Changing an antibody Fv against a ribonuclease P protein

The target is the ribonuclease P protein component from Candidatus Hepatoplasma crinochetorum.

Target sequence, whose residues are named without a prefix: MKKIYSLKNKQLFQKVLSEGKKWYSEYFSIFYLPNDETKIGISIPKKHGDAVFRNKQKRQIKNIIGNFQNLNLIKKNFIIIVKKPFYDLSFEKKEQIIINLLNKFI

Starting Fv, with heavy (H:) and light (L:) chains each numbered sequentially: VH: EVQLVESGGGLVQPGGSLRLSCAASGFDIDDYAMHWVRQAPGKGLEWVASIYVEVDLTSYADSVKGRFTISADTSKNTAYLQMNSLRAEDTAVYYCARVLVSDDPEGSRGVFAYWGQGTLVTVSS VL: DIQMTQSPSSLSASVGDRVTITCRASQSIDNILAWYQQKPGKAPKLLIYSASTLQSGVPSRFSGSRSGTDFTLTISSLQPEDFATYYCQQADKLPLTFGQGTKVEIK

Predicted starting complex, target first:
Amino acid sequence: MKKIYSLKNKQLFQKVLSEGKKWYSEYFSIFYLPNDETKIGISIPKKHGDAVFRNKQKRQIKNIIGNFQNLNLIKKNFIIIVKKPFYDLSFEKKEQIIINLLNKFI
Amino acid sequence: EVQLVESGGGLVQPGGSLRLSCAASGFDIDDYAMHWVRQAPGKGLEWVASIYVEVDLTSYADSVKGRFTISADTSKNTAYLQMNSLRAEDTAVYYCARVLVSDDPEGSRGVFAYWGQGTLVTVSS
Amino acid sequence: DIQMTQSPSSLSASVGDRVTITCRASQSIDNILAWYQQKPGKAPKLLIYSASTLQSGVPSRFSGSRSGTDFTLTISSLQPEDFATYYCQQADKLPLTFGQGTKVEIK
């Protein structure tokens, strides 16, 4: 995932959590606000595994998102919080689920 | 088989305190926003507080800010409502509730698919 | 805060009647509105979310619609088990707010 799409601002992250629209699905909790650009934050809960596990899962998700064409069309500050059922999926299924998630917001 | 079971209600004098519990089963409470909603006798429903443990997000109705504290113990899969400085107008049945899960991004924003049975709090001299 | 104005506050109807309950939001809430049914001594039960989507297990005689900030719950043919109090709820913004309720009574 290109750095231009990373949500890095802590104040903006907190604003999205408190003021953003919220969506609860089987694999994710999603928080988002409209924006002129696409910014994506990925959160892997600490209770889901150690740092090595969490960093591996985060890298997989970033790689899938980085390969998504038209990411610039989402135009939201967008936070993805990952749920446990996601980790047990094959990489191909993870890819399909992330692509489907992103397509709901274009 | 999502279940929510409230406990800790009772009779208390004005200025007193109570702690309500909401024991959850069939899901992990830190994966969803959990809410408290109350209903005064013969009255309508009033949202009180919410918590989303995973991102440490809490919110309160103005009527309870500074007096009530929502919290959770994820090891016990239980949410709590600490109620301090209780007033007669806090008399109500207190429900805990969990948000709806939906495949539609617009379908599950603070809508309550699951409710406990409620616990009665009576604040009276 | 978003006020939800529900009408009527009560109504009397017979089994088989078509019943309509309305709810108006004080500002735009998109379609982010739910309807609940509550019987005495029981917790509310979700009927409809997203203004018009029926919750699983809810009979098809219940329906919801939206026109701008006006929302309608319709029971196409009232059944004995439908005598209850009904609440609308906006779920778009905190504080989450409910209408004052509509009591549906047997005539």

All structures and outcomes here are computed predictions, and none has been tested by experiment.

The H:R109S variant is predicted to gain affinity over the starting design. In CDR-H3, the arginine lies against K21 and K22 and hydrogen bonds to the target's Y32, but its positive charge sits close to that of K21. Serine keeps the contact with K22 and hydrogen bonds to its backbone. Relief of charge repulsion probably outweighs the lost contacts, which include a bond from H:S108 to the Y24 backbone. This variant becomes the baseline.

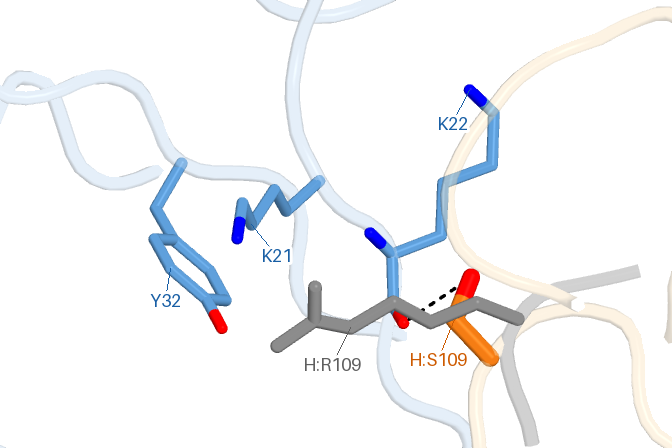
H:R109S near the target's K21, K22 and Y32, with the old side chain in gray, the new one in orange and target residues in blue. Here and below, any dashes link polar atoms that lie close in one sampled model; the description keeps to bonds found in a majority of the models.

With H:D31V+H:L57I in place, predicted binding is weaker than for the baseline. Valine in CDR-H1 keeps the aspartate's backbone hydrogen bond to S29 and its contact with K83, while isoleucine in CDR-H2 meets L17 and S18 as leucine does. Elsewhere, H:E54 loses its salt bridge to K47. That loss, or the removal of a negative charge near K83, may be the cost. Neither change is kept.

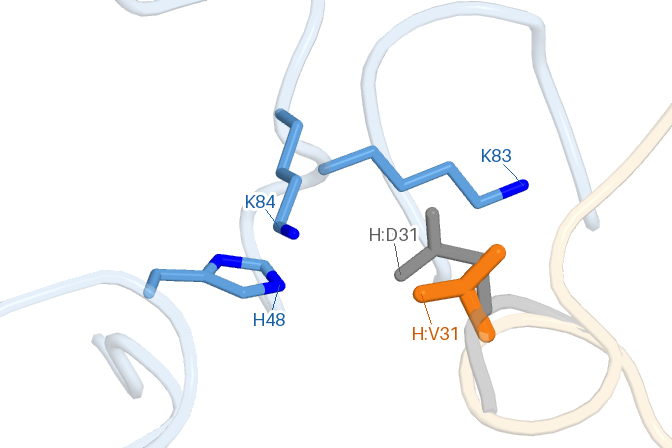
H:D31V with H48, K83 and K84 of the target.

For H:V99D+H:S102T+L:D92F, the prediction is reduced binding. In CDR-H3, aspartate rests against Y24 as valine does. Threonine retains the backbone hydrogen bond from H:102 to W23 but loses the backbone pairing with Y24. In CDR-L3, phenylalanine gives up a salt bridge to K21 and finds no lasting contact. H:S109 also loses its bond to K22. Any of these losses along the target's strand could matter, and the baseline stays.

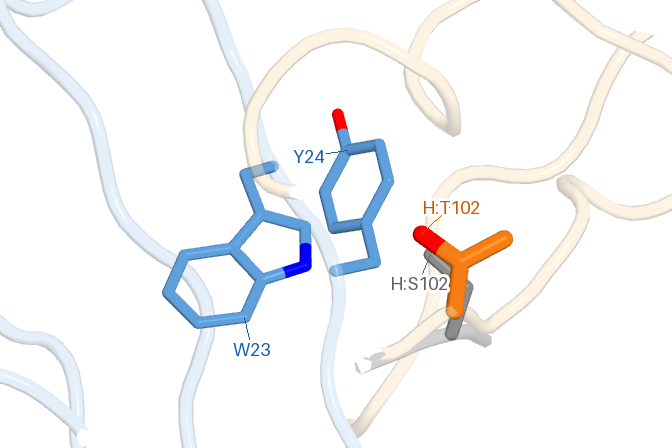
H:S102T beside the target's W23 and Y24.

Adding H:A33E+H:S102Y is expected to make binding much weaker. The CDR-H1 alanine only grazes Y24, whereas glutamate hydrogen bonds to it and forms a salt bridge with K22. Tyrosine at H:102 preserves the backbone bonds to W23 and Y24 and adds packing against W23. These contacts look favorable and do not explain the result. The pair is discarded.

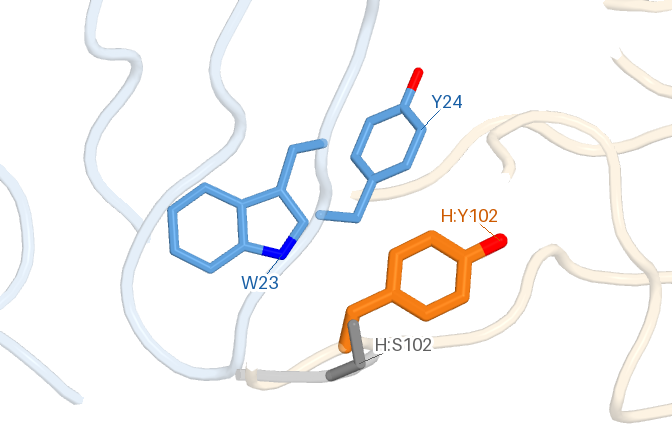
H:S102Y with target residues W23 and Y24.

The H:V101P+H:S102D variant loses much of its predicted affinity. In the baseline, H:V101 lies against S25 and H:S102 makes backbone bonds to W23 and Y24. The variant cannot be placed reliably on the target, so its contacts are unknown. Proline restricts the backbone and lacks an amide hydrogen, which could disturb the neighboring pairing, though the aspartate may also contribute. The baseline is unchanged.

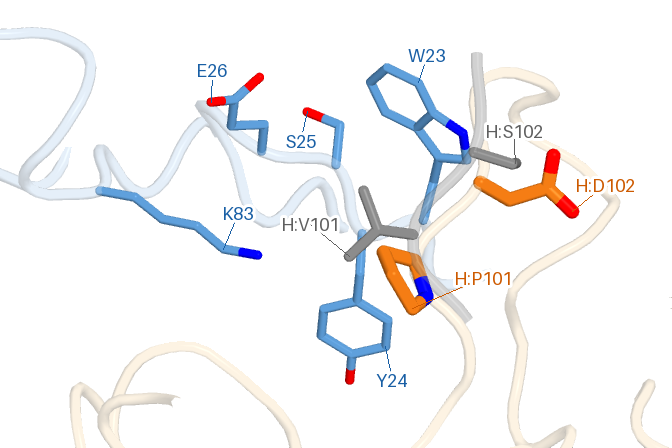
H:V101P+H:S102D near the target's W23, Y24, S25, E26 and K83.

With H:Y32V+L:D30I in place, modelled binding is stronger than for the baseline. The CDR-H1 tyrosine leans on K83, while the smaller valine contacts Y24. In CDR-L1, isoleucine trades a salt bridge with K21 for a glancing touch. New backbone hydrogen bonds link H:D31 to K83 and L:D92 to K21. Removing the ring may let CDR-H1 settle against the target, but the effects of the changes cannot be separated. Both enter the baseline.

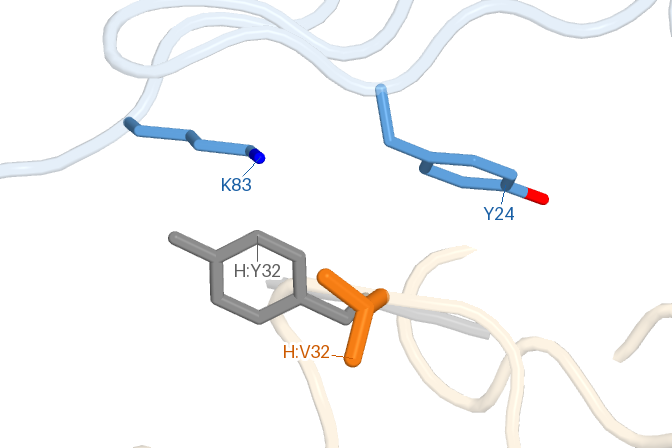
H:Y32V with the target's Y24 and K83.

The computed effect of H:L57F+H:L100I is reduced binding. Phenylalanine at H:57 keeps the contact with S18 but leaves L17 for K22. In CDR-H3, H:100 only brushes Y24 with either side chain. Although H:V55 gains packing on I81 and L:I30 on K21, the ring may suit the hydrophobic patch at L17 less well than leucine. These changes are dropped.

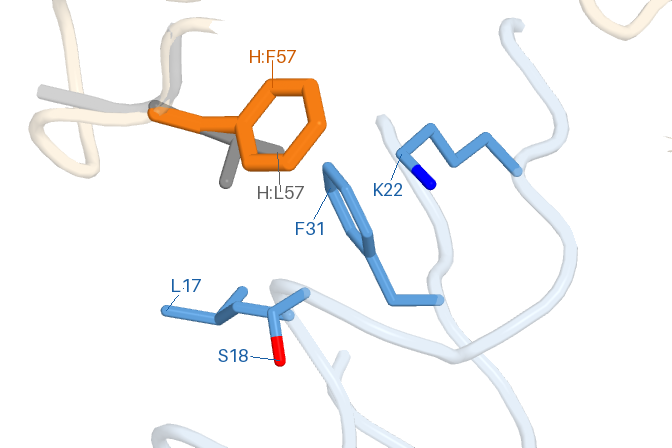
H:L57F among target residues L17, S18, K22 and F31.

Adding H:E54W+H:P105L should, by prediction, make binding far weaker. Tryptophan in CDR-H2 spreads over P45, K47 and H48 but cannot make the glutamate's salt bridge to K47. Leucine in CDR-H3 keeps the proline's contacts with W23 and F105, and exchanges K104 for the target's Y32. H:S108 regains its bond to the Y24 backbone, while H:Y52 loses its packing on Y24 and L:D92 its backbone bond to K21. The extra bulk apparently does not repay the lost charge pair or loop rigidity, and the baseline stands.

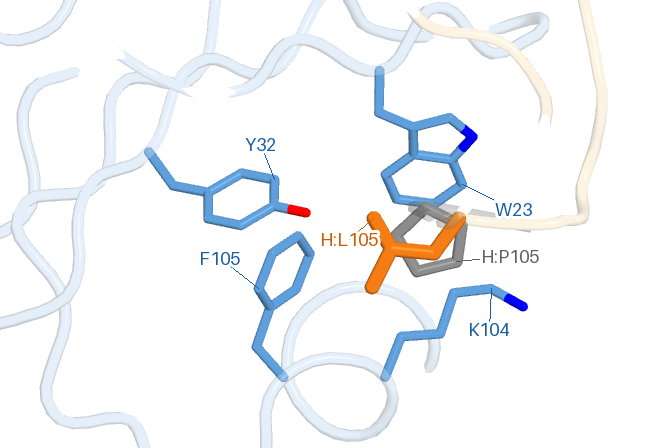
H:P105L beside the target's W23, Y32, K104 and F105.

The H:D28V+H:A33E+H:D104S variant gains predicted affinity. H:28, in CDR-H1, goes from a faint contact with K84 to no consistent contact. Glutamate at H:33 again adds a salt bridge to K22 and a hydrogen bond to Y24. In CDR-H3, serine replaces an aspartate that hardly reaches W23 and makes a backbone hydrogen bond to it. L:I30 gains packing on K21, while H:L57 leaves L17 and H:S109 loses its bond to K22.

The new polar contacts plausibly drive the gain, and all three changes are carried forward. Since H:A33E is tolerated here, H:S102Y is the likelier cause of the earlier drop, although the backgrounds differ.

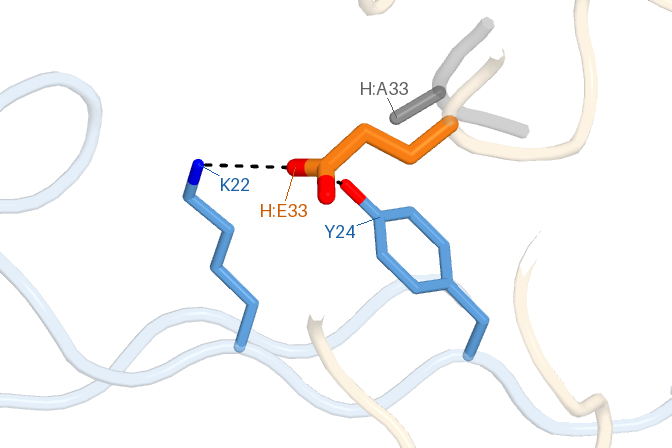
H:A33E with K22 and Y24 of the target.

With H:V99D+L:I30D in place, binding is predicted to be stronger than for the baseline. Aspartate at H:99 keeps the contact with Y24. L:30 returns to its original aspartate, giving up packing on K21 without a stable replacement. Elsewhere, H:V32 gains packing on Y24, H:L57 meets F31, and H:S109 recovers its bond to the K22 backbone. Added negative charge may suit this lysine-rich surface, though neither aspartate forms a salt bridge. Both are kept, and the earlier loss with H:V99D may reflect its companion changes.

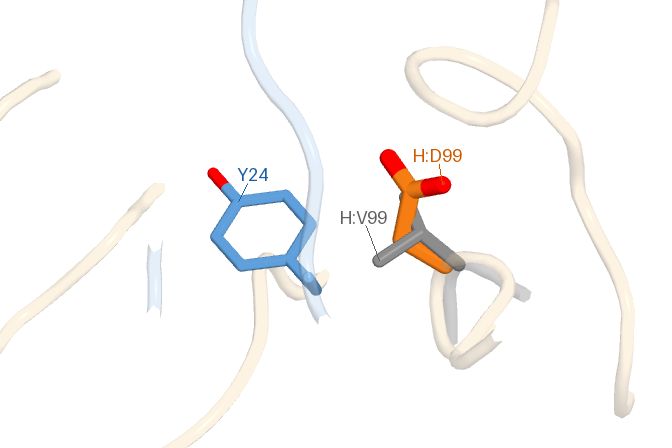
H:V99D next to the target's Y24.

For H:L57I+H:S102L, the prediction is sharply reduced binding. The changes replace the leucine resting on F31 and the serine bonded to W23 and Y24, and no dependable binding arrangement emerges. Replacing H:S102 has again coincided with a loss, but so has H:L57I, so either could be responsible. The baseline is retained.

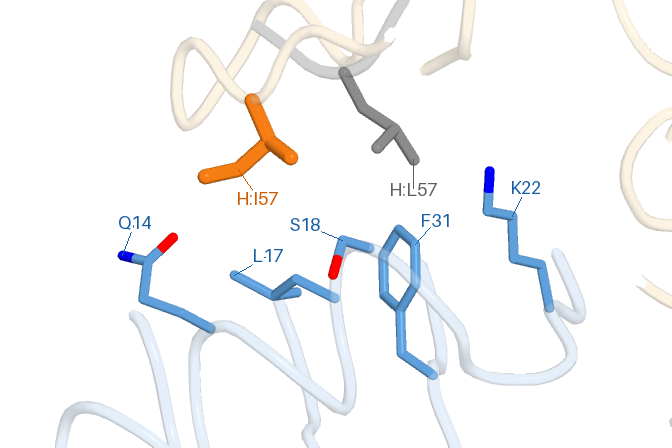
H:L57I near target residues Q14, L17, S18, K22 and F31.

Adding H:E33I+H:L100F+H:S108E is expected to weaken binding greatly. Isoleucine cannot supply the bonds from H:E33 to K22 and Y24. The other changes enlarge CDR-H3 residues that only skim the target, H:L100 at Y24 and H:S108 at K22 and W23. The variant's placement is uncertain, so lost polar bonds and crowding remain only possible explanations. None of the changes is kept.

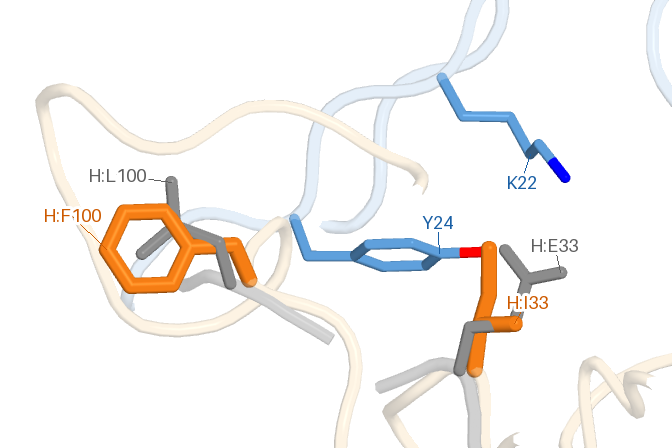
H:E33I and H:L100F, laid onto the earlier design's pose, with the target's K22 and Y24.

The H:P105W+H:S108W variant is predicted to lose a great deal of affinity. Large rings replace the proline nestled against W23, K104 and F105 and the small serine near K22 and W23. The model finds no convincing complex, perhaps because the loop has no room for them. The baseline holds.

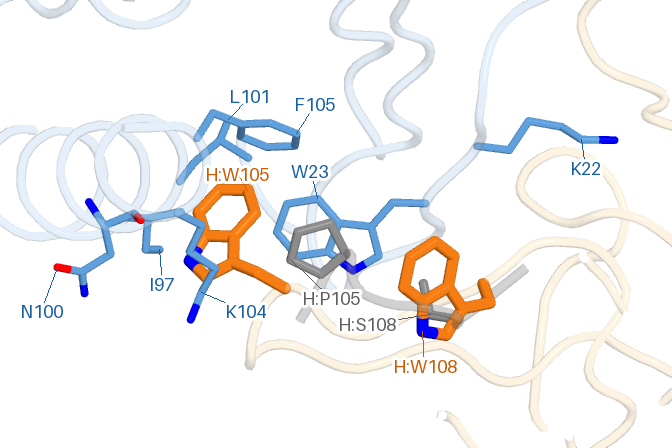
H:P105W+H:S108W, laid onto the earlier design's pose, near the target's K22, W23, K104 and F105.

With H:P105Y alone in place, predicted binding is far weaker than for the baseline, again without a reliable placement. This isolates the position and agrees with the leucine and tryptophan variants. Proline probably both fits compactly against W23, K104 and F105 and holds the loop in shape. It stays.

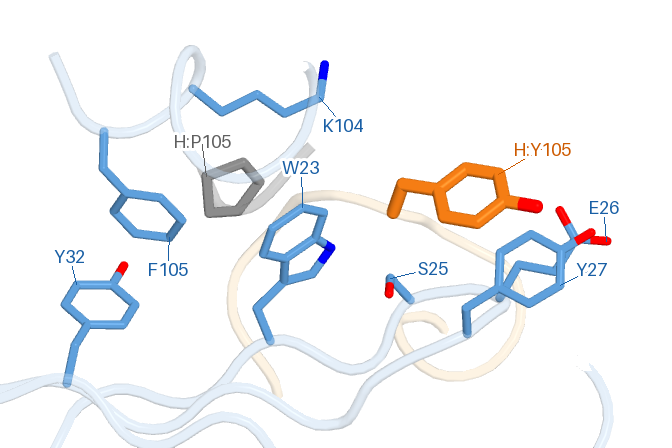
H:P105Y, laid onto the earlier design's pose, near the target's W23, Y32, K104 and F105.

The computed effect of H:D31Y is reduced binding. Tyrosine keeps the backbone bond to S29 and the packing on K83, reaches P45 and H48, and hydrogen bonds to H48. H:Y52 also gains contact with I81, and H:L57 with L17 and S18. However, the backbone bond to K83 disappears, along with the negative charge. As with H:D31V, the result suggests that aspartate suits this basic neighborhood, even when a replacement touches more of the target. The change is not kept.

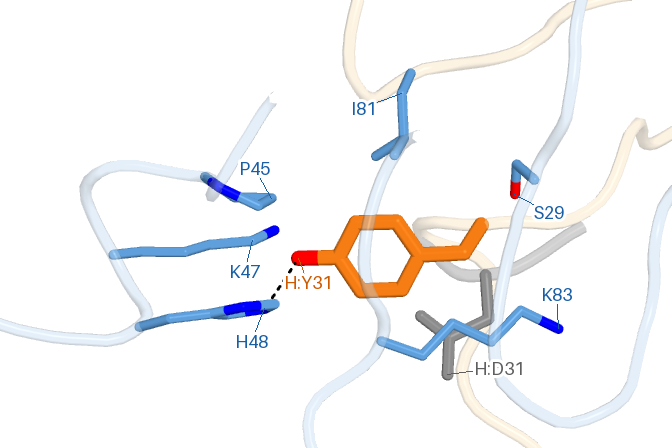
H:D31Y among the target's S29, P45, K47, H48, I81 and K83.

The best design carries H:D28V+H:Y32V+H:A33E+H:V99D+H:D104S+H:R109S and the original light chain. It is predicted to bind far better than the starting design, with a confidently modelled interface.

Final sequence: VH: EVQLVESGGGLVQPGGSLRLSCAASGFVIDDVEMHWVRQAPGKGLEWVASIYVEVDLTSYADSVKGRFTISADTSKNTAYLQMNSLRAEDTAVYYCARDLVSDSPEGSSGVFAYWGQGTLVTVSS VL: DIQMTQSPSSLSASVGDRVTITCRASQSIDNILAWYQQKPGKAPKLLIYSASTLQSGVPSRFSGSRSGTDFTLTISSLQPEDFATYYCQQADKLPLTFGQGTKVEIK

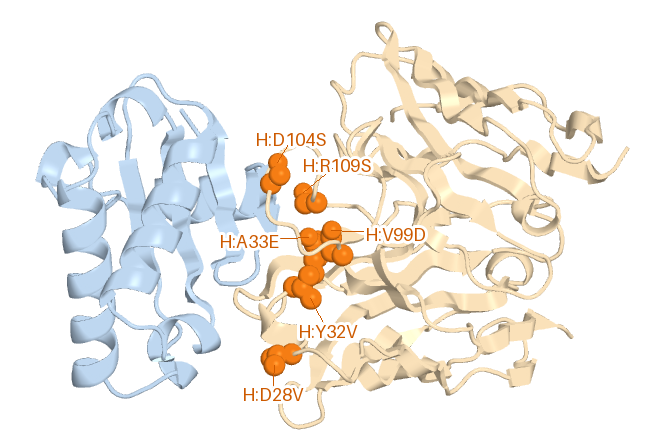
The whole final complex, with the target in pale blue, the binder in pale orange and side chains that differ from the start as orange spheres.

The predictions favor a binder that grips the target's strand from K21 to Y24 and meets its lysines with acidic side chains. H:D30 and H:E54 pair with K47, H:E33 with K22 and L:D92 with K21, while H:D31 sits against K83. Y24 is the hub, surrounded by H:V32, H:E33, H:Y52, H:D99 and H:V101. Beside it, H:Y52 and H:L57 cover F31, and H:V55 covers L17.

In CDR-H3, the predictions favor serines at H:102, H:104 and H:109 for hydrogen bonds along the strand, and proline at H:105 against W23, K104 and F105. They argue against positive charge near K21, larger residues at H:105, and trading acidic groups at H:31 or H:54 for hydrophobic bulk. Replacing H:S102 or H:L57 also looks unfavorable, although those changes are only seen in combinations.